Designing a nanobody against a KTSC domain-containing protein

A tyrosine in a loop just beyond a helix is the landmark of this site on a KTSC domain-containing protein from Planococcaceae. The binder was a nanobody, and both chains are numbered sequentially, without an antibody numbering scheme.

Target sequence: MKLEHIKEILQTVSFYNTVDITQTFSKEDTDHIIVKSVKNTGVLQMTFIQTGQVVFYQSIDQAAEAVEGNLNSSTLM

Starting nanobody: QVQLQESGGGLVQAGGSLRLSCAASGSTSSIIGMGWYRQAPGKEREFVAAIPRLIGPAYADSVKGRFTISRDNAKNTVYLQMNSLKPEDTAVYYCAVTLRDRPGVLYWGQGTQVTVSS

Predicted complex (target, then binder):
Amino acid sequence: MKLEHIKEILQTVSFYNTVDITQTFSKEDTDHIIVKSVKNTGVLQMTFIQTGQVVFYQSIDQAAEAVEGNLNSSTLM
Amino acid sequence: QVQLQESGGGLVQAGGSLRLSCAASGSTSSIIGMGWYRQAPGKEREFVAAIPRLIGPAYADSVKGRFTISRDNAKNTVYLQMNSLKPEDTAVYYCAVTLRDRPGVLYWGQGTQVTVSS
């Protein structure tokens, strides 16, 4: 998934923050990242499913780079 | 510049249905979301529904299950099917779009009146 596509999705989630929108980013049919906005704010809450880590982003660019990096990373055994 | 043309408002009895339309023209390639807001007399304008370009529809809790938003991308037109209307749905309904180049800014139509009589 291209960075500009990720940015538009995150921009949308941040903008429509008065309702519950949840976006899931997946790799090979496996969910990797859950994104929502903190209600009534533009702050993005990102849950990294594999680690359980939750991170908050105010910057769309930083959030998008984190998504792109996670989805494009190699999986090691 | 984007221009919005709304239609489909009117008077209907409670339990009835209406379908609103909003056609966008002009510089439509930058539209990343289209939706509907409403404002009842003496109240603030509130979100009703939106259909962003890359995400599925979103609805306010007060209209879920009764209203359906859809889009015709070829015509840059969004529709709001309103079923099971209640007097509480009486408002001016505004079409709104957001643009890629102006995040956080809504561009508004003139509004169309929906009146639901009991």
């Amino acid at each position: 998934m291209k960075l500009e596509h990720i940015k538009e999705i995150l921009q949308t989630v941040s903008f429509y923050n008065t309702v519950d929108i949840t976006q899931t980013f997946s790799k090979e049919d496996t969910d990797h990242i859950i994104v929502k906005s903190v209600k009534n704010t533009g702050v993005l809450q990102m849950t990294f499913i594999q680690t359980g880590q939750v991170v908050f982003y105010q910057s769309i660019d930083q959030a998008a780079e984190a998504v792109e990096g996670n989805l494009n990373s190699s999986t090691l055994m | 510049q984007v221009q919005l043309q709304e239609s489909g408002g009117g008077l209907v009895q409670a339990g009835g249905s209406l379908r609103l339309s909003c056609a966008a023209s002009g510089s439509t390639s930058s539209i990343i979301g289209m939706g509907w807001y409403r404002q009842a007399p003496g109240k603030e304008r509130e979100f009703v529904a939106a259909i962003p370009r890359l995400i599925g529809p979103a609805y306010a809790d007060s209209v879920k299950g009764r209203f359906t938003i859809s889009r015709d991308n070829a015509k840059n037109t969004v529709y709001l099917q309103m079923n099971s209307l209640k007097p509480e749905d009486t408002a001016v309904y505004y079409c709104a779009v957001t643009l890629r180049d102006r995040p956080g800014v809504l561009y508004w139509g003139q509004g169309t009146q929906v009146t639901v009589s009991s």

Nothing was measured: all structures were computed, and each edit's effect was judged from predictions of the interface.

At the start, the target's tyrosine, Y16, lay against the binder's framework residue F47 and CDR2 residues A50 and P52. Along the target's helix, E8 formed salt bridges with the binder's R53 and R100, while Q11 and F15 met P103 and L106 of CDR3. Each trial edited the incumbent, the best design up to that point.

Trial 1 introduced M34Y in CDR1 and L99Y in CDR3, and the variant was expected to be a stronger binder than the start. Y34 only grazed the target's Y16, as methionine had. L99 had made no lasting contact, whereas Y99 hydrogen-bonded to the target's Q11 through its backbone. The binder's I32 also reached Q11, and its T98 reached F15. These changes suggested a resettling of the loops, though neither edit could be credited alone. Both were carried forward.

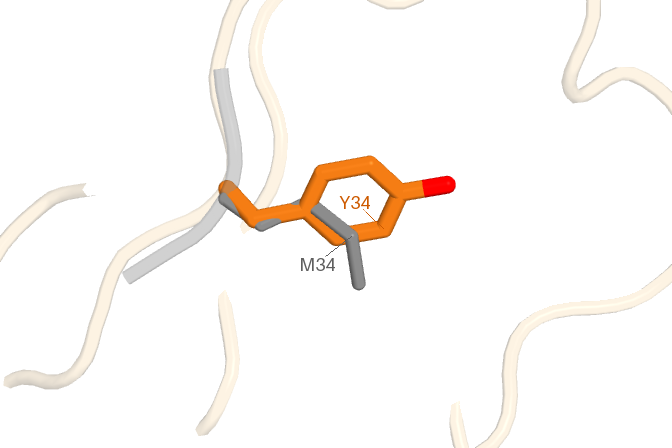
M34Y, with the old side chain gray and the new one orange; target residues, blue in these close-ups, are too distant to be drawn here. The close-ups each come from a single predicted structure, whose polar contacts are dashed; the text follows the consensus of the predictions, so the two can differ.

Trial 2 paired L54Y in CDR2 with R100S in CDR3, giving what was expected to be a much weaker binder. L54 had rested against the target's H5, E8 and I9, and R100 had combined its salt bridge to E8 with a backbone hydrogen bond to Q11. The variant could not be placed reliably. Crowding the helix or removing a complementary charge could each have been responsible. The incumbent stayed.

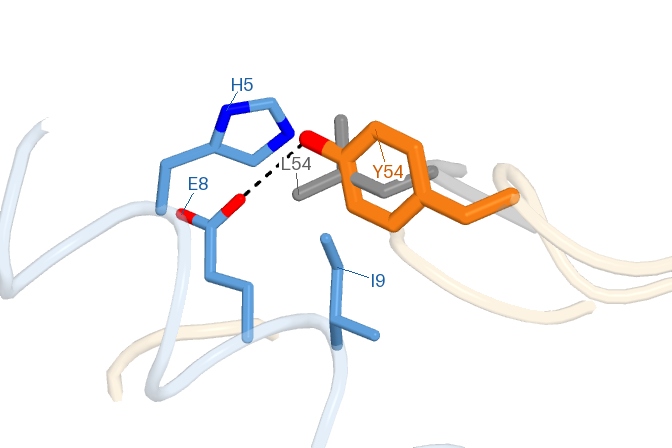
L54Y beside the target's H5, E8 and I9.

In trial 3, G104P in CDR3 left expected binding about the same. Proline settled against the target's F15, which glycine had only brushed. The binder's T98 and D101 gained hydrogen bonds to Y16 and Q11, but I32 and Y99 lost their hold on Q11, and R102 came near the target's like-charged K7. Gains and losses may have cancelled, and the edit was not kept.

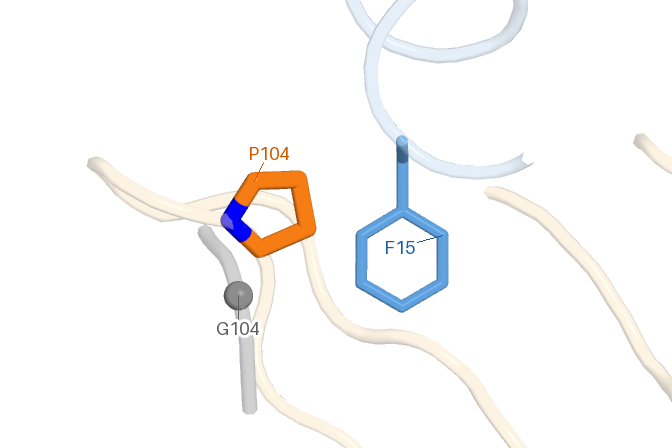
G104P near the target's F15, with the old binder laid onto the new pose.

With P52F in CDR2 and L106D in CDR3, trial 4 was expected to yield a weaker binder. F52 retained proline's contacts with the target's T12 and Y16 and added I21, and the binder's T98 gained a hydrogen bond to Y16. However, D106 abandoned the contact that leucine had made with F15. A carboxylate is a poor partner for a phenyl ring, so this was a plausible cost, although P52F could have contributed. Both were dropped.

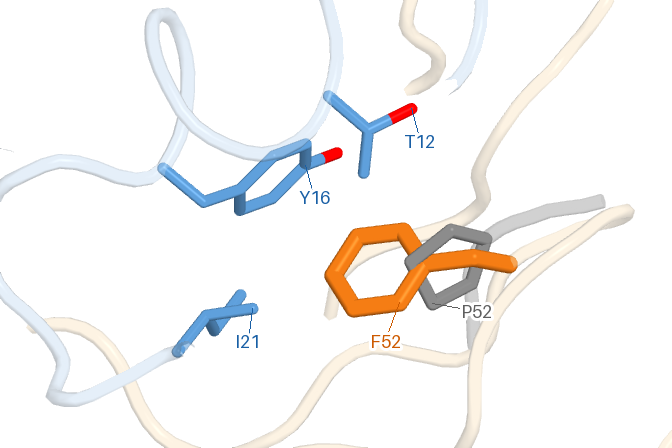
P52F among the target's T12, Y16 and I21.

Trial 5 combined G33S in CDR1 with G104S in CDR3, and a stronger binder was expected. Where G33 had scarcely reached the target's Y16, S33 pressed against it and formed a hydrogen bond. S104 remained as marginal to F15 as glycine. The binder's I32 and Y99 lost their Q11 contacts, and P52 left Y16. The new hydrogen bond was the likeliest benefit, though it was not tested alone. This variant became the incumbent.

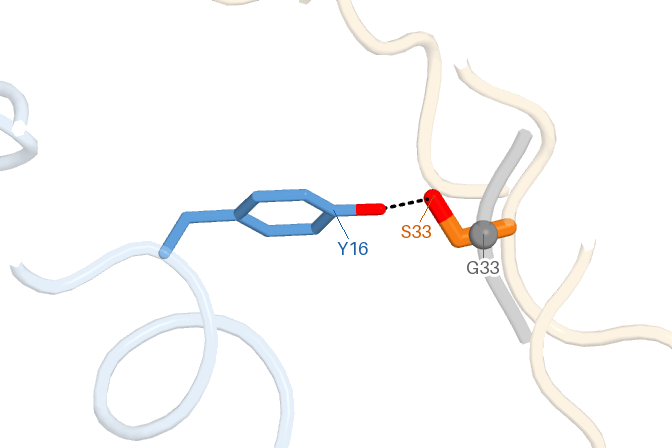
G33S next to the target's Y16.

A far weaker binder was expected from trial 6, which made S33L in CDR1 and R53K in CDR2. S33 had hydrogen-bonded to the target's Y16, and R53 had paired with E8, but the variant had no dependable binding arrangement. Leucine is bulkier than serine and lacks its hydroxyl; lysine keeps arginine's charge with different reach and geometry. Either might have mattered, and neither was retained.

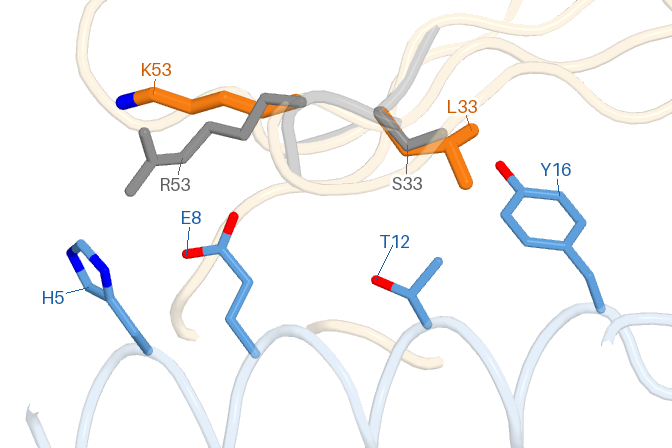
S33L and R53K with the target's H5, E8, T12 and Y16, the variant laid onto the earlier design's pose.

Trial 7 tried Y34T in CDR1 and A50G in CDR2, and the result was expected to bind more weakly. Position 34 still just skimmed the target's Y16, but G50 largely gave up alanine's contact with that ring. The binder's P52 and A58 gained contact with Y16, while S33 no longer packed there and I55 left I9. Removing a methyl group may have loosened the tyrosine's seat, though Y34T could share the blame. The incumbent stood.

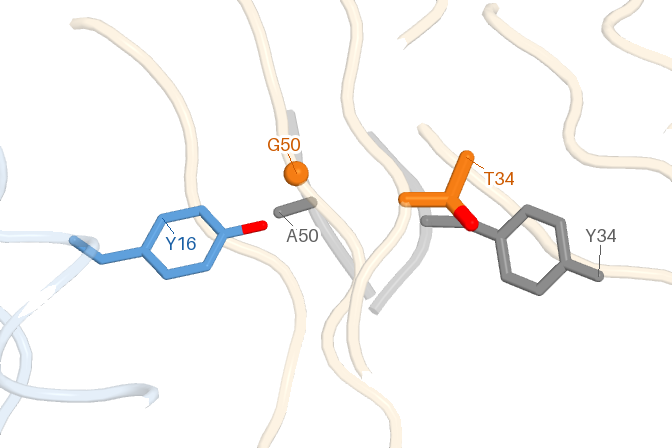
A50G and Y34T around the target's Y16.

The edits of trial 8, R53I in CDR2 and S104Y in CDR3, were also expected to make a weaker binder. Isoleucine could not replace arginine's salt bridge to the target's E8 and found no stable contact. Y104 reached further than serine, lying against Q11 and F15. The lost charge pair may have outweighed this added packing, and both edits were set aside.

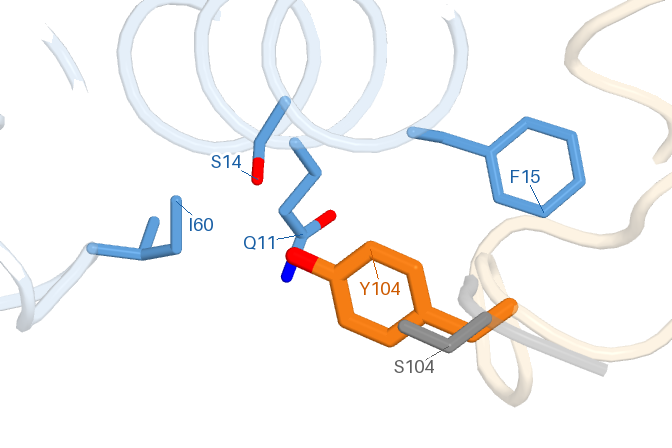
S104Y with the target's Q11, S14, F15 and I60.

Trial 9 brought A50Y in CDR2 and P103V in CDR3, and the variant was expected to be a much weaker binder. A50 had sat against the target's Y16 and P103 against Q11; afterwards, no trustworthy complex emerged. A tyrosine may not have fitted in alanine's space, and valine would have removed proline's restraint on the loop. The incumbent was unchanged.

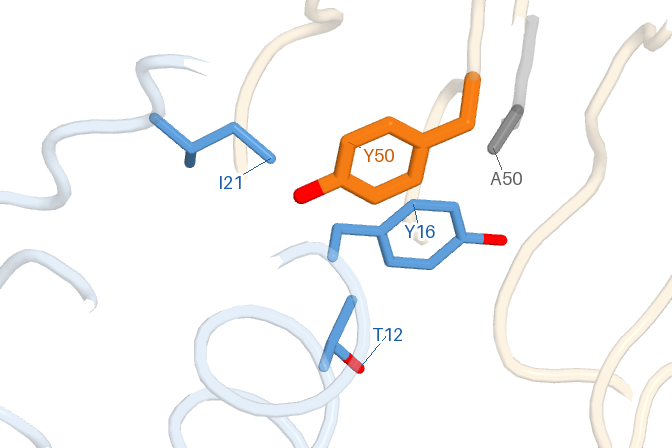
A50Y beside the target's T12, Y16 and I21.

In trial 10, S33T in CDR1 and P103R in CDR3 were together expected to weaken binding greatly. T33 still touched the target's Y16 but lost serine's hydrogen bond, despite having a hydroxyl of its own. R103 kept proline's contact with Q11, reached the target's I60 and formed a salt bridge with D61. These additions apparently could not offset the lost bond, the lost proline, or both. The pair was discarded.

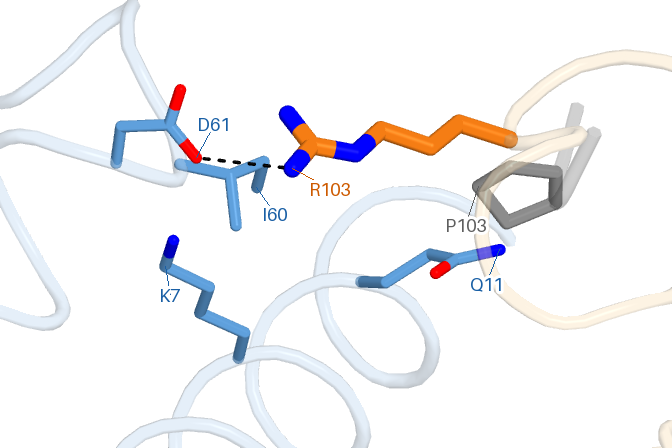
P103R among the target's K7, Q11, I60 and D61.

Trial 11 joined A50G in CDR2 to S104D in CDR3, and the expectation was a far weaker binder. As in trial 7, G50 and S33 lost packing against the target's Y16 while P52 gained it. D104, like serine, hardly met F15. The recurrence supported a role for alanine's methyl group, but the contacts did not explain why this loss was larger. Neither edit was kept.

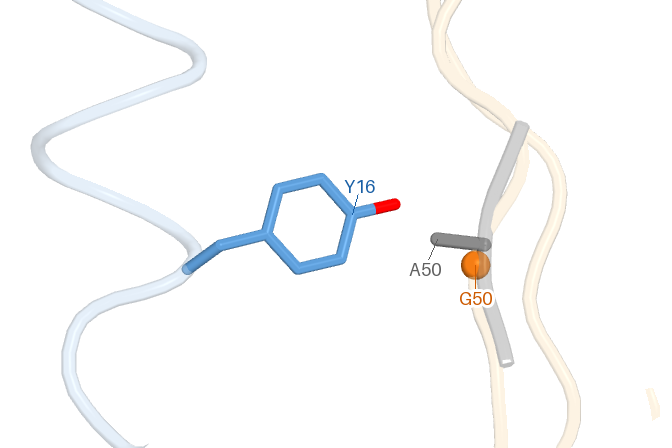
A50G near the target's Y16.

Trial 12 made T98R alone in CDR3, and this design was expected to be a stronger binder. Threonine had touched only the target's F15. Arginine kept that contact, extended along Y16 and hydrogen-bonded to T12. Its long side chain can lie against aromatic rings while its tip donates hydrogen bonds, which probably suited this junction of helix and loop. The variant became the incumbent.

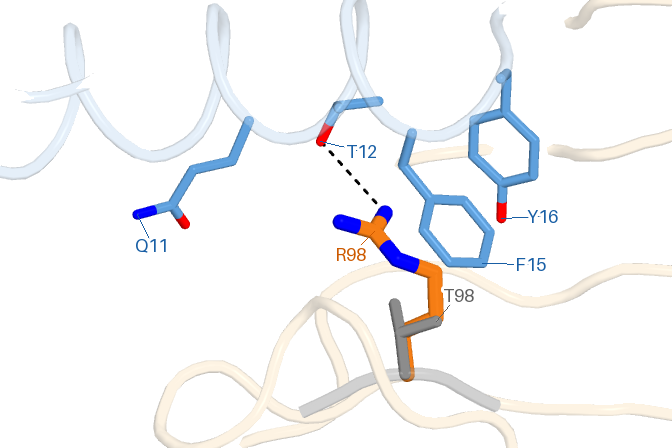
T98R with the target's Q11, T12, F15 and Y16.

For trial 13, the single CDR3 edit P103K gave an expected weaker binder. Lysine touched the target's Q11 just as proline had, so the contacts offered no explanation. Since the valine and arginine variants had also fared poorly, albeit with accompanying edits, proline may have been holding the loop in a useful shape. It was retained.

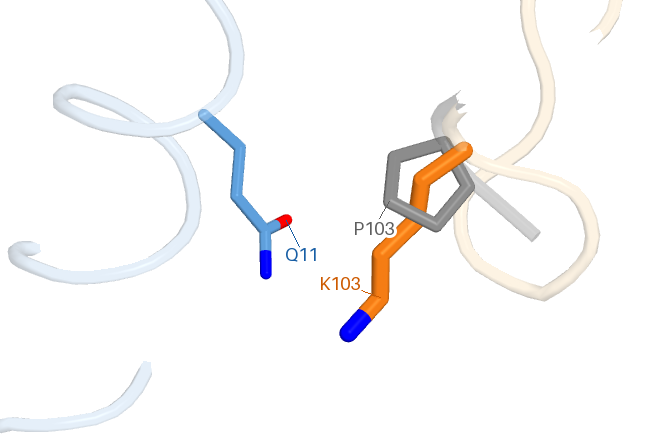
P103K against the target's Q11.

After S104A in CDR3, the variant of trial 14 was expected to be neither stronger nor weaker to any clear degree. Serine had brushed the target's F15, and alanine brushed F15 and Q11. The hydroxyl thus seemed dispensable, pointing to G33S as the more useful edit of trial 5. The incumbent kept its serine.

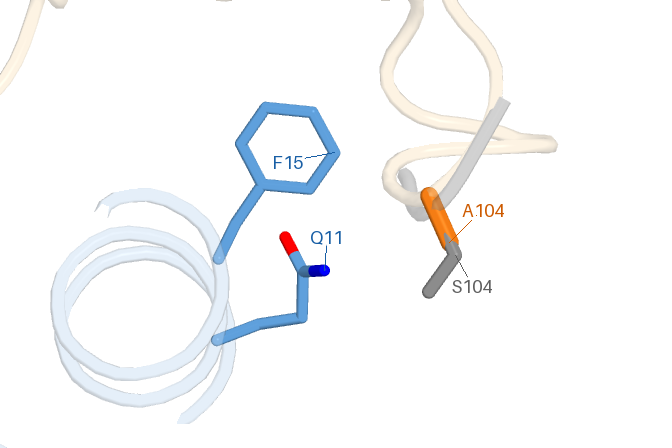
S104A near the target's Q11 and F15.

Trial 15 made L54I in CDR2 and L106Y in CDR3, and a much weaker binder was expected. I54 still met the target's H5, E8 and I9, and Y106 still met F15, but the binder's R98 lost its hydrogen bond to T12. Altered side-chain shapes may have disturbed the fit, though the surviving contacts left the size of the drop unexplained. Both leucines stayed.

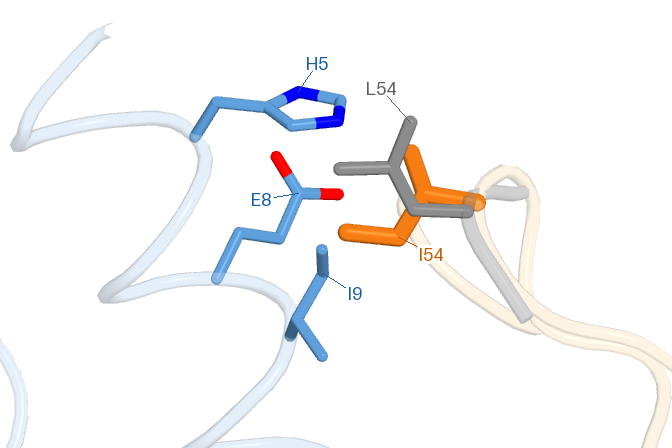
L54I against the target's H5, E8 and I9.

Trial 16 combined P52H in CDR2 with R98H in CDR3, producing a variant expected to bind far more weakly. P52 had rested on the target's T12, and R98 had engaged T12, F15 and Y16. No convincing placement was found for the variant. Histidine is bulkier than proline and shorter than arginine, so either edit could have spoiled the fit around T12. Neither was adopted.

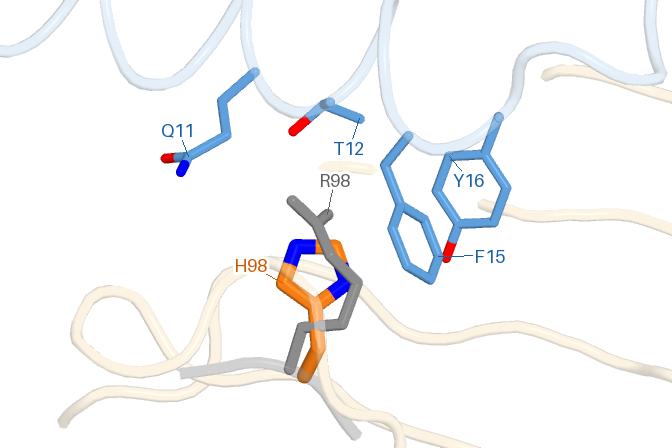
R98H with the target's Q11, T12, F15 and Y16.

The best design overall came from trial 12 and carried G33S, M34Y, T98R, L99Y and G104S. Its interface was predicted with confidence, and it was expected to be a far stronger binder than the start.

Final nanobody: QVQLQESGGGLVQAGGSLRLSCAASGSTSSIISYGWYRQAPGKEREFVAAIPRLIGPAYADSVKGRFTISRDNAKNTVYLQMNSLKPEDTAVYYCAVRYRDRPSVLYWGQGTQVTVSS

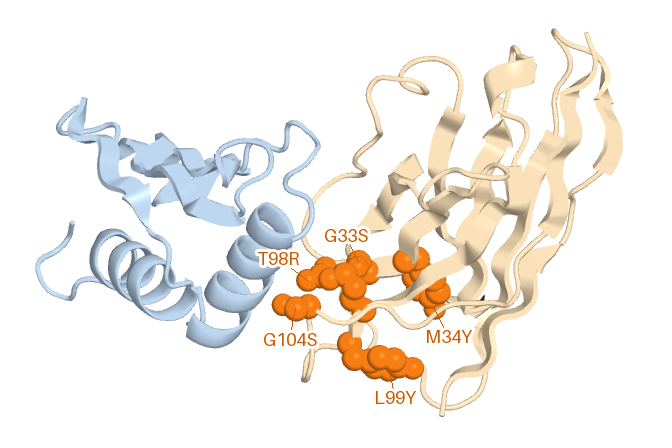
The final complex, with the target pale blue, the binder pale orange and side chains that differ from the start as orange spheres.

For this target, the predictions favored enclosing Y16 with the binder's F47, a small A50 and a hydrogen-bonding S33. Arginine at binder position 98, linking the target's T12, F15 and Y16, was the only benefit isolated by a single edit. The favored designs also offered the target's E8 positive partners in R53 and R100, placed L54 and I55 against the helix around I9, and covered F15 with L106. Proline was preferred at binder position 103, whereas 104 tolerated some small side chains.

The predictions argued against replacing P103 with lysine. More tentatively, because those edits came in pairs, they disfavored enlarging S33, shrinking or enlarging A50, replacing P52 or the interface arginines, and reshaping L54 or L106. Added contacts, even a new salt bridge, did not by themselves promise stronger predicted binding.